# A nanobody against a DUF2505 protein

How does a binder cover a surface that is partly oily and partly acidic? Nonpolar side chains need a close fit, while carboxylates and amides need partners that repay the cost of shedding water. This site, on a DUF2505 domain-containing protein from Nocardiaceae, presents both kinds of chemistry across helices and neighboring strands and loops.

Target: MPRPIAHSASVPASVDKVHAALVSEQYWKDRVADIGGPGAELVSITAINGTISVVISQSIPEDELPAAVTAFKKGPLVIERSESWGPFGGNRAEGKFGATVEGAPASISGTTLLEGDATSSTLSLSGTTEVKIPLFGSKIESMISEQVLALIDNEHEYTGNWIDKNL

Starting nanobody: QVQLVETGGGLVQPGGSLRLSCTASGFFLLFNRTTWYRQAPGKQRELVAVIRGLSGNTNYTDSVRGRFTISRDNTKNMVYLQMNSLKPEDTAVYYCNVKRKDSWGQGTQVTVSS

A model of the two together, with the target as the first chain:
Amino acid sequence: MPRPIAHSASVPASVDKVHAALVSEQYWKDRVADIGGPGAELVSITAINGTISVVISQSIPEDELPAAVTAFKKGPLVIERSESWGPFGGNRAEGKFGATVEGAPASISGTTLLEGDATSSTLSLSGTTEVKIPLFGSKIESMISEQVLALIDNEHEYTGNWIDKNL
Amino acid sequence: QVQLVETGGGLVQPGGSLRLSCTASGFFLLFNRTTWYRQAPGKQRELVAVIRGLSGNTNYTDSVRGRFTISRDNTKNMVYLQMNSLKPEDTAVYYCNVKRKDSWGQGTQVTVSS
Repeated sequence: MPRPIAHSASVPASVDKVHAALVSEQYWKDRVADIGGPGAELVSITAINGTISVVISQSIPEDELPAAVTAFKKGPLVIERSESWGPFGGNRAEGKFGATVEGAPASISGTTLLEGDATSSTLSLSGTTEVKIPLFGSKIESMISEQVLALIDNEHEYTGNWIDKNL
Repeated sequence: QVQLVETGGGLVQPGGSLRLSCTASGFFLLFNRTTWYRQAPGKQRELVAVIRGLSGNTNYTDSVRGRFTISRDNTKNMVYLQMNSLKPEDTAVYYCNVKRKDSWGQGTQVTVSS
């Protein structure tokens, strides 16, 4: 049963600077290196004409996973994530995000929105989390959704800090 | 239900050591920024140490750097604060906090006195 996922956060930077960061190859390289974790890789990145498309792989060894996860999944947890952002216009840009877990029936997908003004921005997302495990899928979906929101919070905070240092 | 429980406080002499524990129910600390704060009587809460989600990056306030170590055991869903070379000014109630949940425990008392 798919579970809705939604998030909104303020970034204390002008909306054009936030978009400039999001479509920058250097931002994604720095983000993966700084907060992606030791198993993180930038799998692919394409920046064209004020847009970006990124694929990131994150791996967590089995011995670093919570027991609740290892009860249902053996081996390392390998998460492939994608994010894309379209062109900036009208103090606004739109994008997409997704995530899948290698060897498991779990996925996340949805859309992202950047909007704001010359002093502050709002980054938001909307989508669904689905875990196709009979009888327990909705509980696991809730747990996964909360963990993804924690990652997104950290990534949005990182965006503000990165802008302060680089733009 | 999201709850944080701090344990491990106590009375210790100057120069002594304690290890504080923070355990969480209802969510995983692995993905969350976890922060230890402390509050002495009549003072504001101050940040002591932080451990970030997947990266595991840590940072400390200057007064504890080199003496305190924050760490995490993901399989037990626990965060620790190892406190060495304790001083009377470390006397406070220590709290753990998770930013995403804006969640606080009841705290654990640390008293450093001769």

Every structure and effect described here is computed, and none comes from a binding measurement. Residues are numbered sequentially along each chain, without an antibody numbering scheme. Each mutant is made from, and compared with, the best design so far, called the incumbent.

## CDR1 and CDR2 at the nonpolar patch

Following F31H, how does the nanobody compare with the incumbent? It is predicted to bind worse. Phe31, in CDR1, packs against the target's Ile60, Gln147 and Leu151, whereas the mutant has no reliable modelled placement. Histidine's smaller, polar ring probably suits these largely oily neighbors less well.

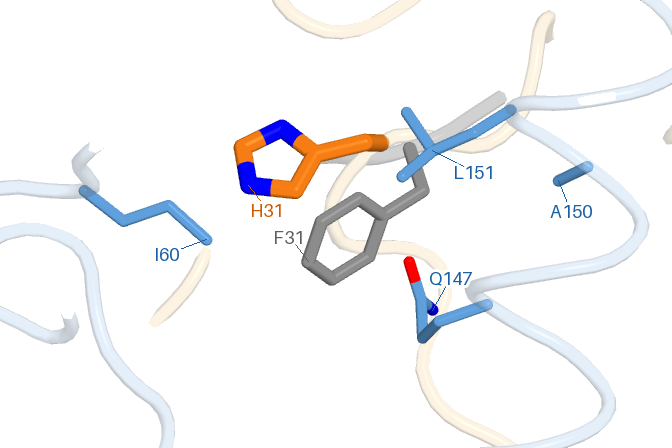
F31H beside target Ile60, Gln147 and Leu151, with the old side chain gray, the new one orange and target residues blue. In every panel, a dashed line is a polar contact in that particular model; the description keeps to bonds found in a majority of the models.

Would N32Y be preferred for engaging the target? No, the predictions favor the incumbent. Asn32, also in CDR1, only grazes the target's Gln147 and Ala150. A bulky ring may fit poorly against this helix, but the mutant's position is too uncertain to tell.

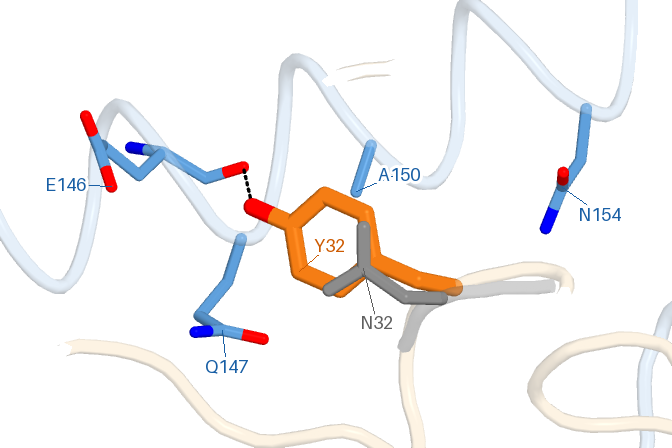
N32Y near target Glu146, Gln147, Ala150 and Asn154.

If we introduce L54V, should we expect improvement? No, expect a decline. Leu54, in CDR2, lies against the target's Ile60 and Leu151. The mutant yields no trustworthy complex; the shorter valine plausibly cannot reach the same surface.

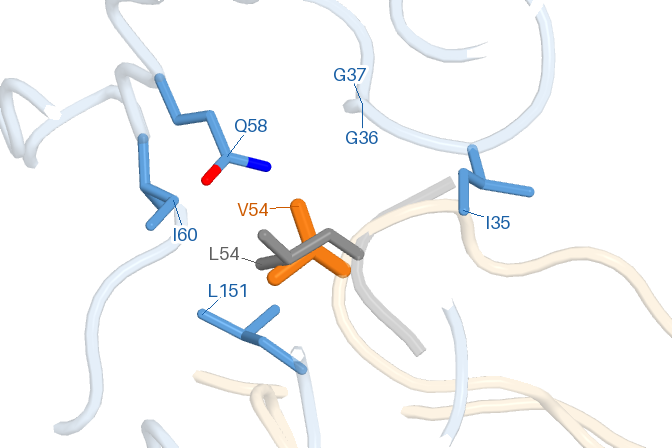
L54V near target Ile35, Gln58, Ile60 and Leu151.

## The acidic helix and its flanks

Will the target be bound less tightly after K99H? No, about equally tightly in the model, and the incumbent stays. Lys99, in CDR3, forms a salt bridge with the target's Glu157, while histidine hydrogen-bonds to its Asp153. One polar contact apparently substitutes for the other.

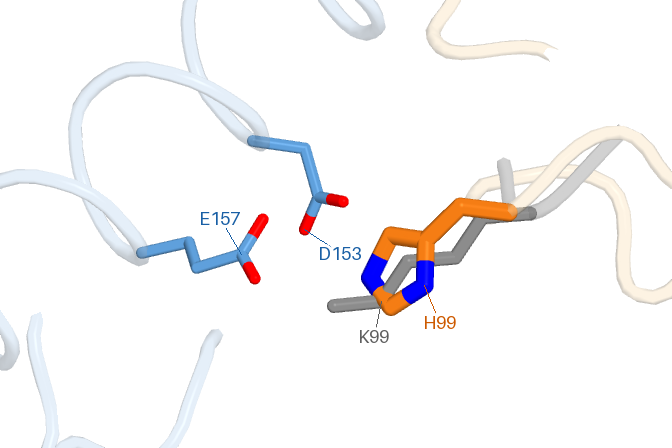
K99H with target Asp153 and Glu157.

Does R52T gain or lose affinity? Neither: predicted affinity is conserved, and the incumbent is retained. Arg52, in CDR2, hydrogen-bonds to the target's Asn154 and pairs with its Glu157. Threonine makes no lasting contact, and the bridge from binder Arg100 to target Asp153 also disappears. These links seem to add little net benefit, perhaps because water competes for them.

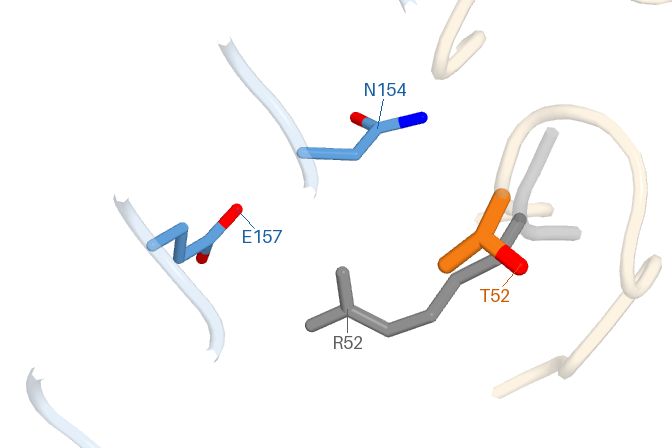
R52T with target Asn154 and Glu157.

How does N32K compare with the incumbent? Modelled binding is worse. The light touch of Asn32 on the target's Gln147 and Ala150 gives way to an unresolved binding arrangement. Adding positive charge near an acidic helix appears insufficient by itself.

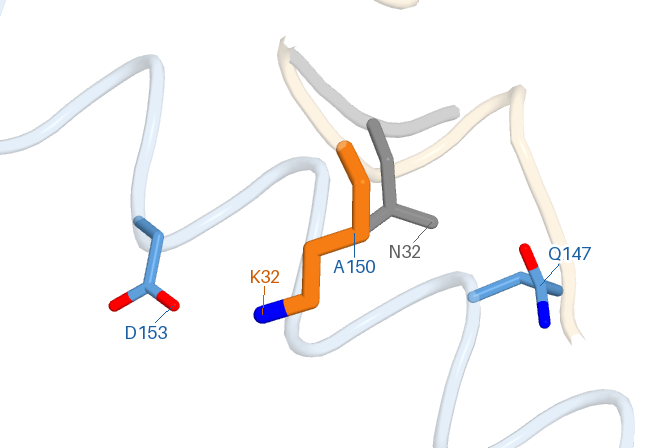
N32K, laid onto the earlier design's pose, near target Gln147, Ala150 and Asp153.

Would F28Y be the better choice? No, the incumbent is predicted to bind better. Phe28, in CDR1, rests on the target's Pro66, Ala68, Val69, Met143 and Gln147. The mutant cannot be placed with confidence, and burying tyrosine's hydroxyl on this mostly nonpolar patch may be costly.

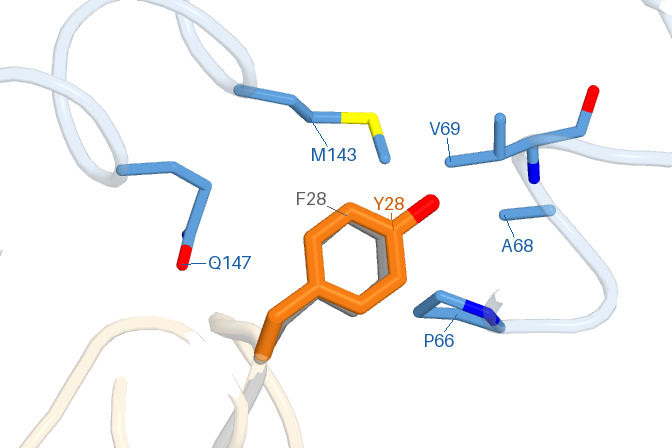
F28Y, laid onto the earlier design's pose, among target Pro66, Ala68, Val69, Met143 and Gln147.

Should we expect R33P to improve the binder? No, expect no meaningful change, so Arg33 stays. This CDR1 arginine forms a salt bridge with the target's Glu157, whereas proline packs against its Asn154. Glu157 has other binder partners, which may make this bridge dispensable.

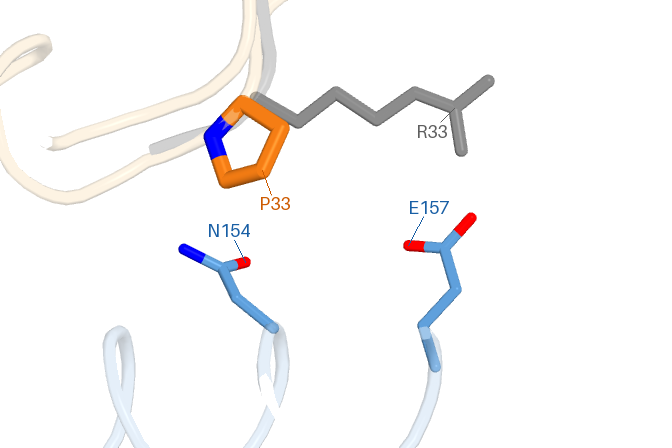
R33P with target Asn154 and Glu157.

Is binding less tight after N32S+R52K? Yes, it is predicted to be. Serine shortens a side chain that hardly reaches the target's Gln147 and Ala150, and lysine replaces the arginine that engages its Asn154 and Glu157. With two mutations and no dependable structure, the decline cannot be assigned to either.

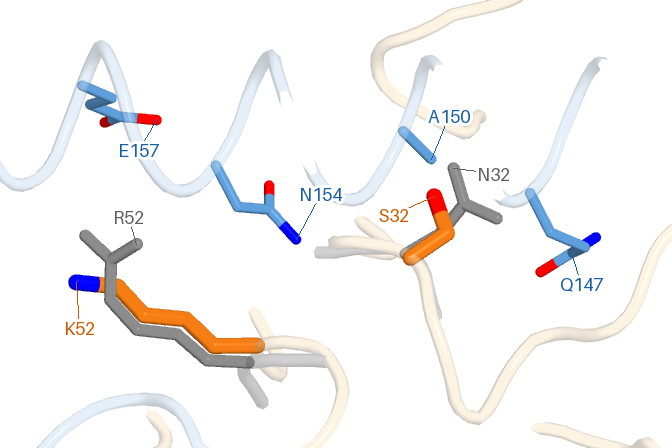
N32S+R52K near target Gln147, Ala150, Asn154 and Glu157.

Does N32R+R100G gain or lose affinity? Neither, by prediction, and the pair is not carried forward. Glycine removes the salt bridges of CDR3's Arg100 to the target's Glu146 and Asp153, along with its packing on Leu149 and Ala150. The new Arg32 takes over Glu146 and Ala150, while binder Lys99 picks up Asp153. This looks like compensation, with the same acids served from other positions.

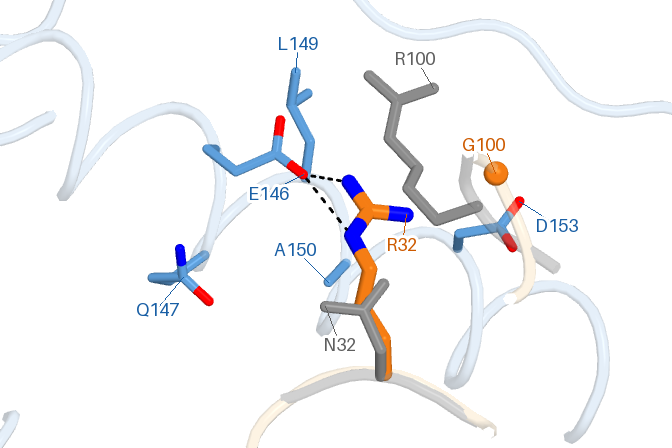
N32R+R100G with target Glu146, Leu149, Ala150 and Asp153.

Following R52P, how does the nanobody fare? It is predicted to bind worse, with no clear docking position. Since threonine is tolerated here, losing arginine's contacts with the target's Asn154 and Glu157 is an unlikely explanation alone. Proline may instead distort the CDR2 backbone.

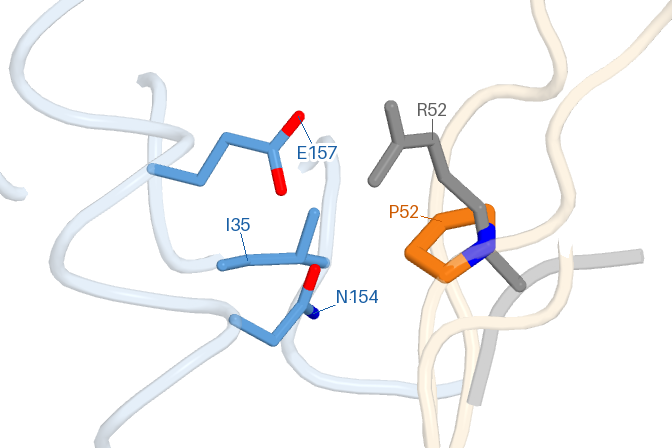
R52P near target Ile35, Asn154 and Glu157.

Would F31Y+N57Q be preferred over the incumbent? No, the model favors the incumbent and leaves the mutant's contacts uncertain. Tyrosine adds a hydroxyl to the ring that packs on the target's Ile60 and Leu151. Glutamine lengthens CDR2's Asn57, which hydrogen-bonds to the backbone of target Asp34. Either could be responsible, although a penalty for polarity at position 31 would agree with F31H.

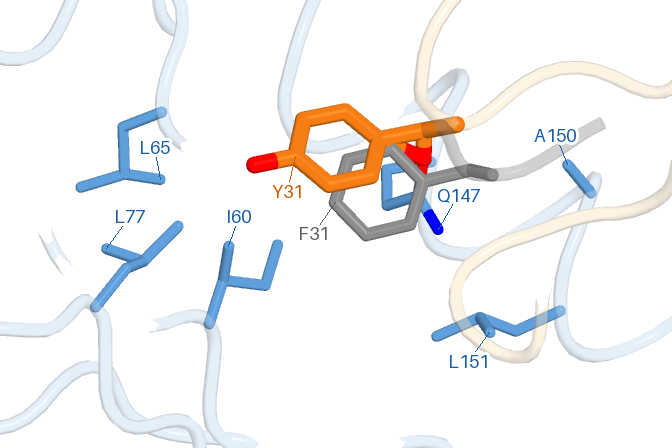
F31Y, one mutation of the pair, near target Ile60, Leu65, Gln147 and Leu151.

If we introduce R100K, should we expect improvement? No, expect a decline. Arg100 spans the target's Glu146 and Asp153, and lysine keeps the charge without giving a credible complex. It may be less able to engage both acids, but the contacts do not establish the cause.

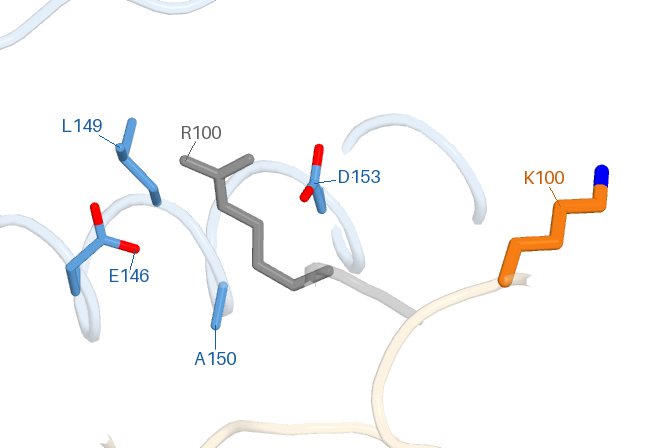
R100K, laid onto the earlier design's pose, near target Glu146, Leu149, Ala150 and Asp153.

## CDR2 beside the target's glycine turn

Will the target be bound less tightly after S55H? No, more tightly in the prediction, and this mutant becomes the incumbent. Ser55 only packs on the target's Ile35. Histidine keeps that contact, lies against Gly37, and hydrogen-bonds to the backbone of Asp34 and Gly37. A polar ring plausibly suits a spot where glycine leaves the main chain accessible.

CDR1 shifts too. Binder Leu30 trades target Ile60 for Pro66 and Gln147, Phe31 gains a backbone hydrogen bond to Gln147, and Phe28 loses its packing on Val69 and Gln147.

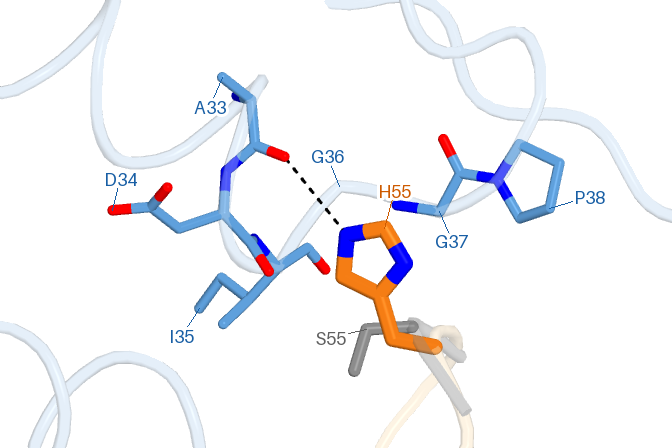
S55H with target Asp34, Ile35, Gly36 and Gly37.

## CDR1 and CDR3 around Glu146 and Gln147

Does F28L+N32Q gain or lose affinity relative to the His55 incumbent? It makes a large predicted gain, and both mutations are kept. Leu28 preserves phenylalanine's packing on the target's Pro66 and Met143 and the backbone hydrogen bond to Gln147, and adds Ala68. Where Asn32 merely brushes the helix, Gln32 hydrogen-bonds to target Gln147 and the backbone of Glu146. One extra methylene seems to bring the amide within reach, but neither mutation is tested alone, so neither can claim the gain.

Elsewhere, binder Phe31 gains packing on target Gln147, and Arg100 replaces Lys99 as the partner of Asp153. Binder Leu54 loses target Leu151, and His55 loses its hydrogen bond to Gly37.

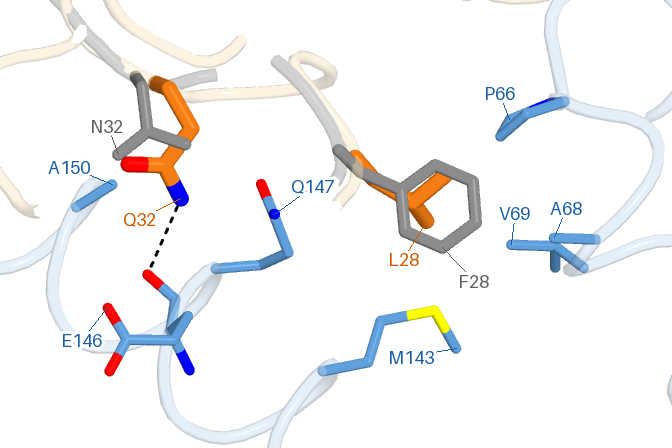
F28L+N32Q with target Pro66, Ala68, Met143, Glu146 and Gln147.

Following R100Q, how does the nanobody compare with this new incumbent? It is predicted to bind better, and the mutation is kept. Arginine's bridges to the target's Glu146 and Asp153 go, as does its packing on Leu149 and Ala150. Glutamine instead packs on Glu146 and hydrogen-bonds to its backbone, while binder Lys99 regains Asp153. With neighboring lysines serving both acids, a neutral amide may be cheaper to bury than another charge.

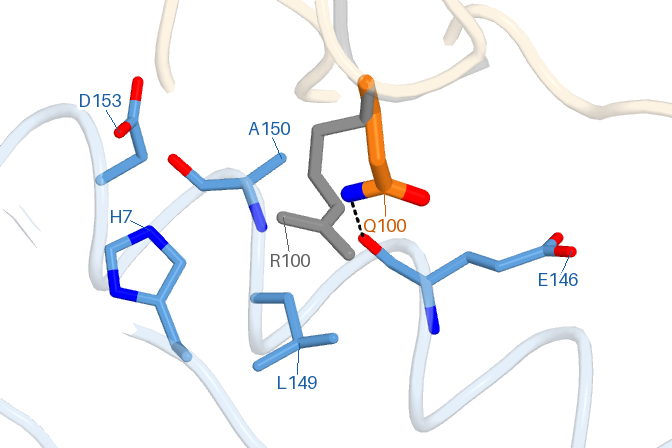
R100Q with target Glu146, Leu149, Ala150 and Asp153.

## What the target wants

The best design overall carries F28L+N32Q+S55H+R100Q. It is predicted to bind far better than the starting nanobody, with a confidently modelled interface.

Final nanobody: QVQLVETGGGLVQPGGSLRLSCTASGFLLLFQRTTWYRQAPGKQRELVAVIRGLHGNTNYTDSVRGRFTISRDNTKNMVYLQMNSLKPEDTAVYYCNVKQKDSWGQGTQVTVSS

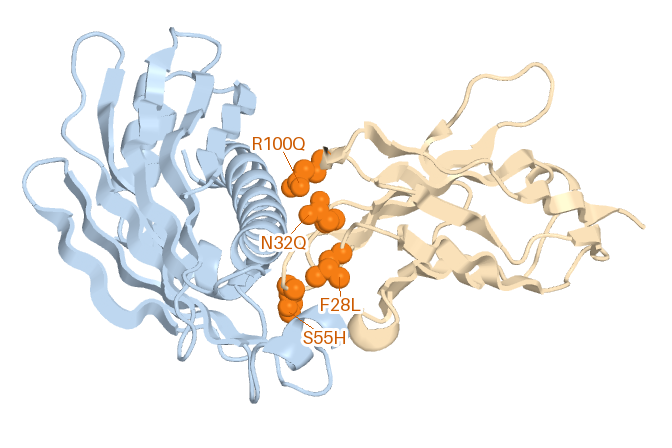
The whole final complex, with the target pale blue, the binder pale orange and side chains that differ from the start as orange spheres.

The predictions favor a nonpolar core: binder Leu28 against target Pro66, Ala68 and Met143, Leu30 against Pro66, Phe31 against Ile60 and Leu151, and Leu54 against Ile60. Around it, they favor side chains that can hydrogen-bond near the target's main chain: glutamines at 32 and 100 at Glu146, and histidine at 55 beside Ile35 and Gly37. The support for Leu28 and Gln32 applies to them as a pair.

Binder Arg33, Arg52, Lys99 and Lys101 cover the target's Glu157, Asp153 and Glu146. Individual salt bridges appear negotiable, since each of the first three can be replaced in the starting design with little predicted effect.

The predictions argue against polar rings at 28 and 31, a shorter side chain at 54, tyrosine or lysine at 32, proline at 52 and lysine at 100. Even on this acidic surface, they favor close packing and well-placed hydrogen bonds over extra positive charge.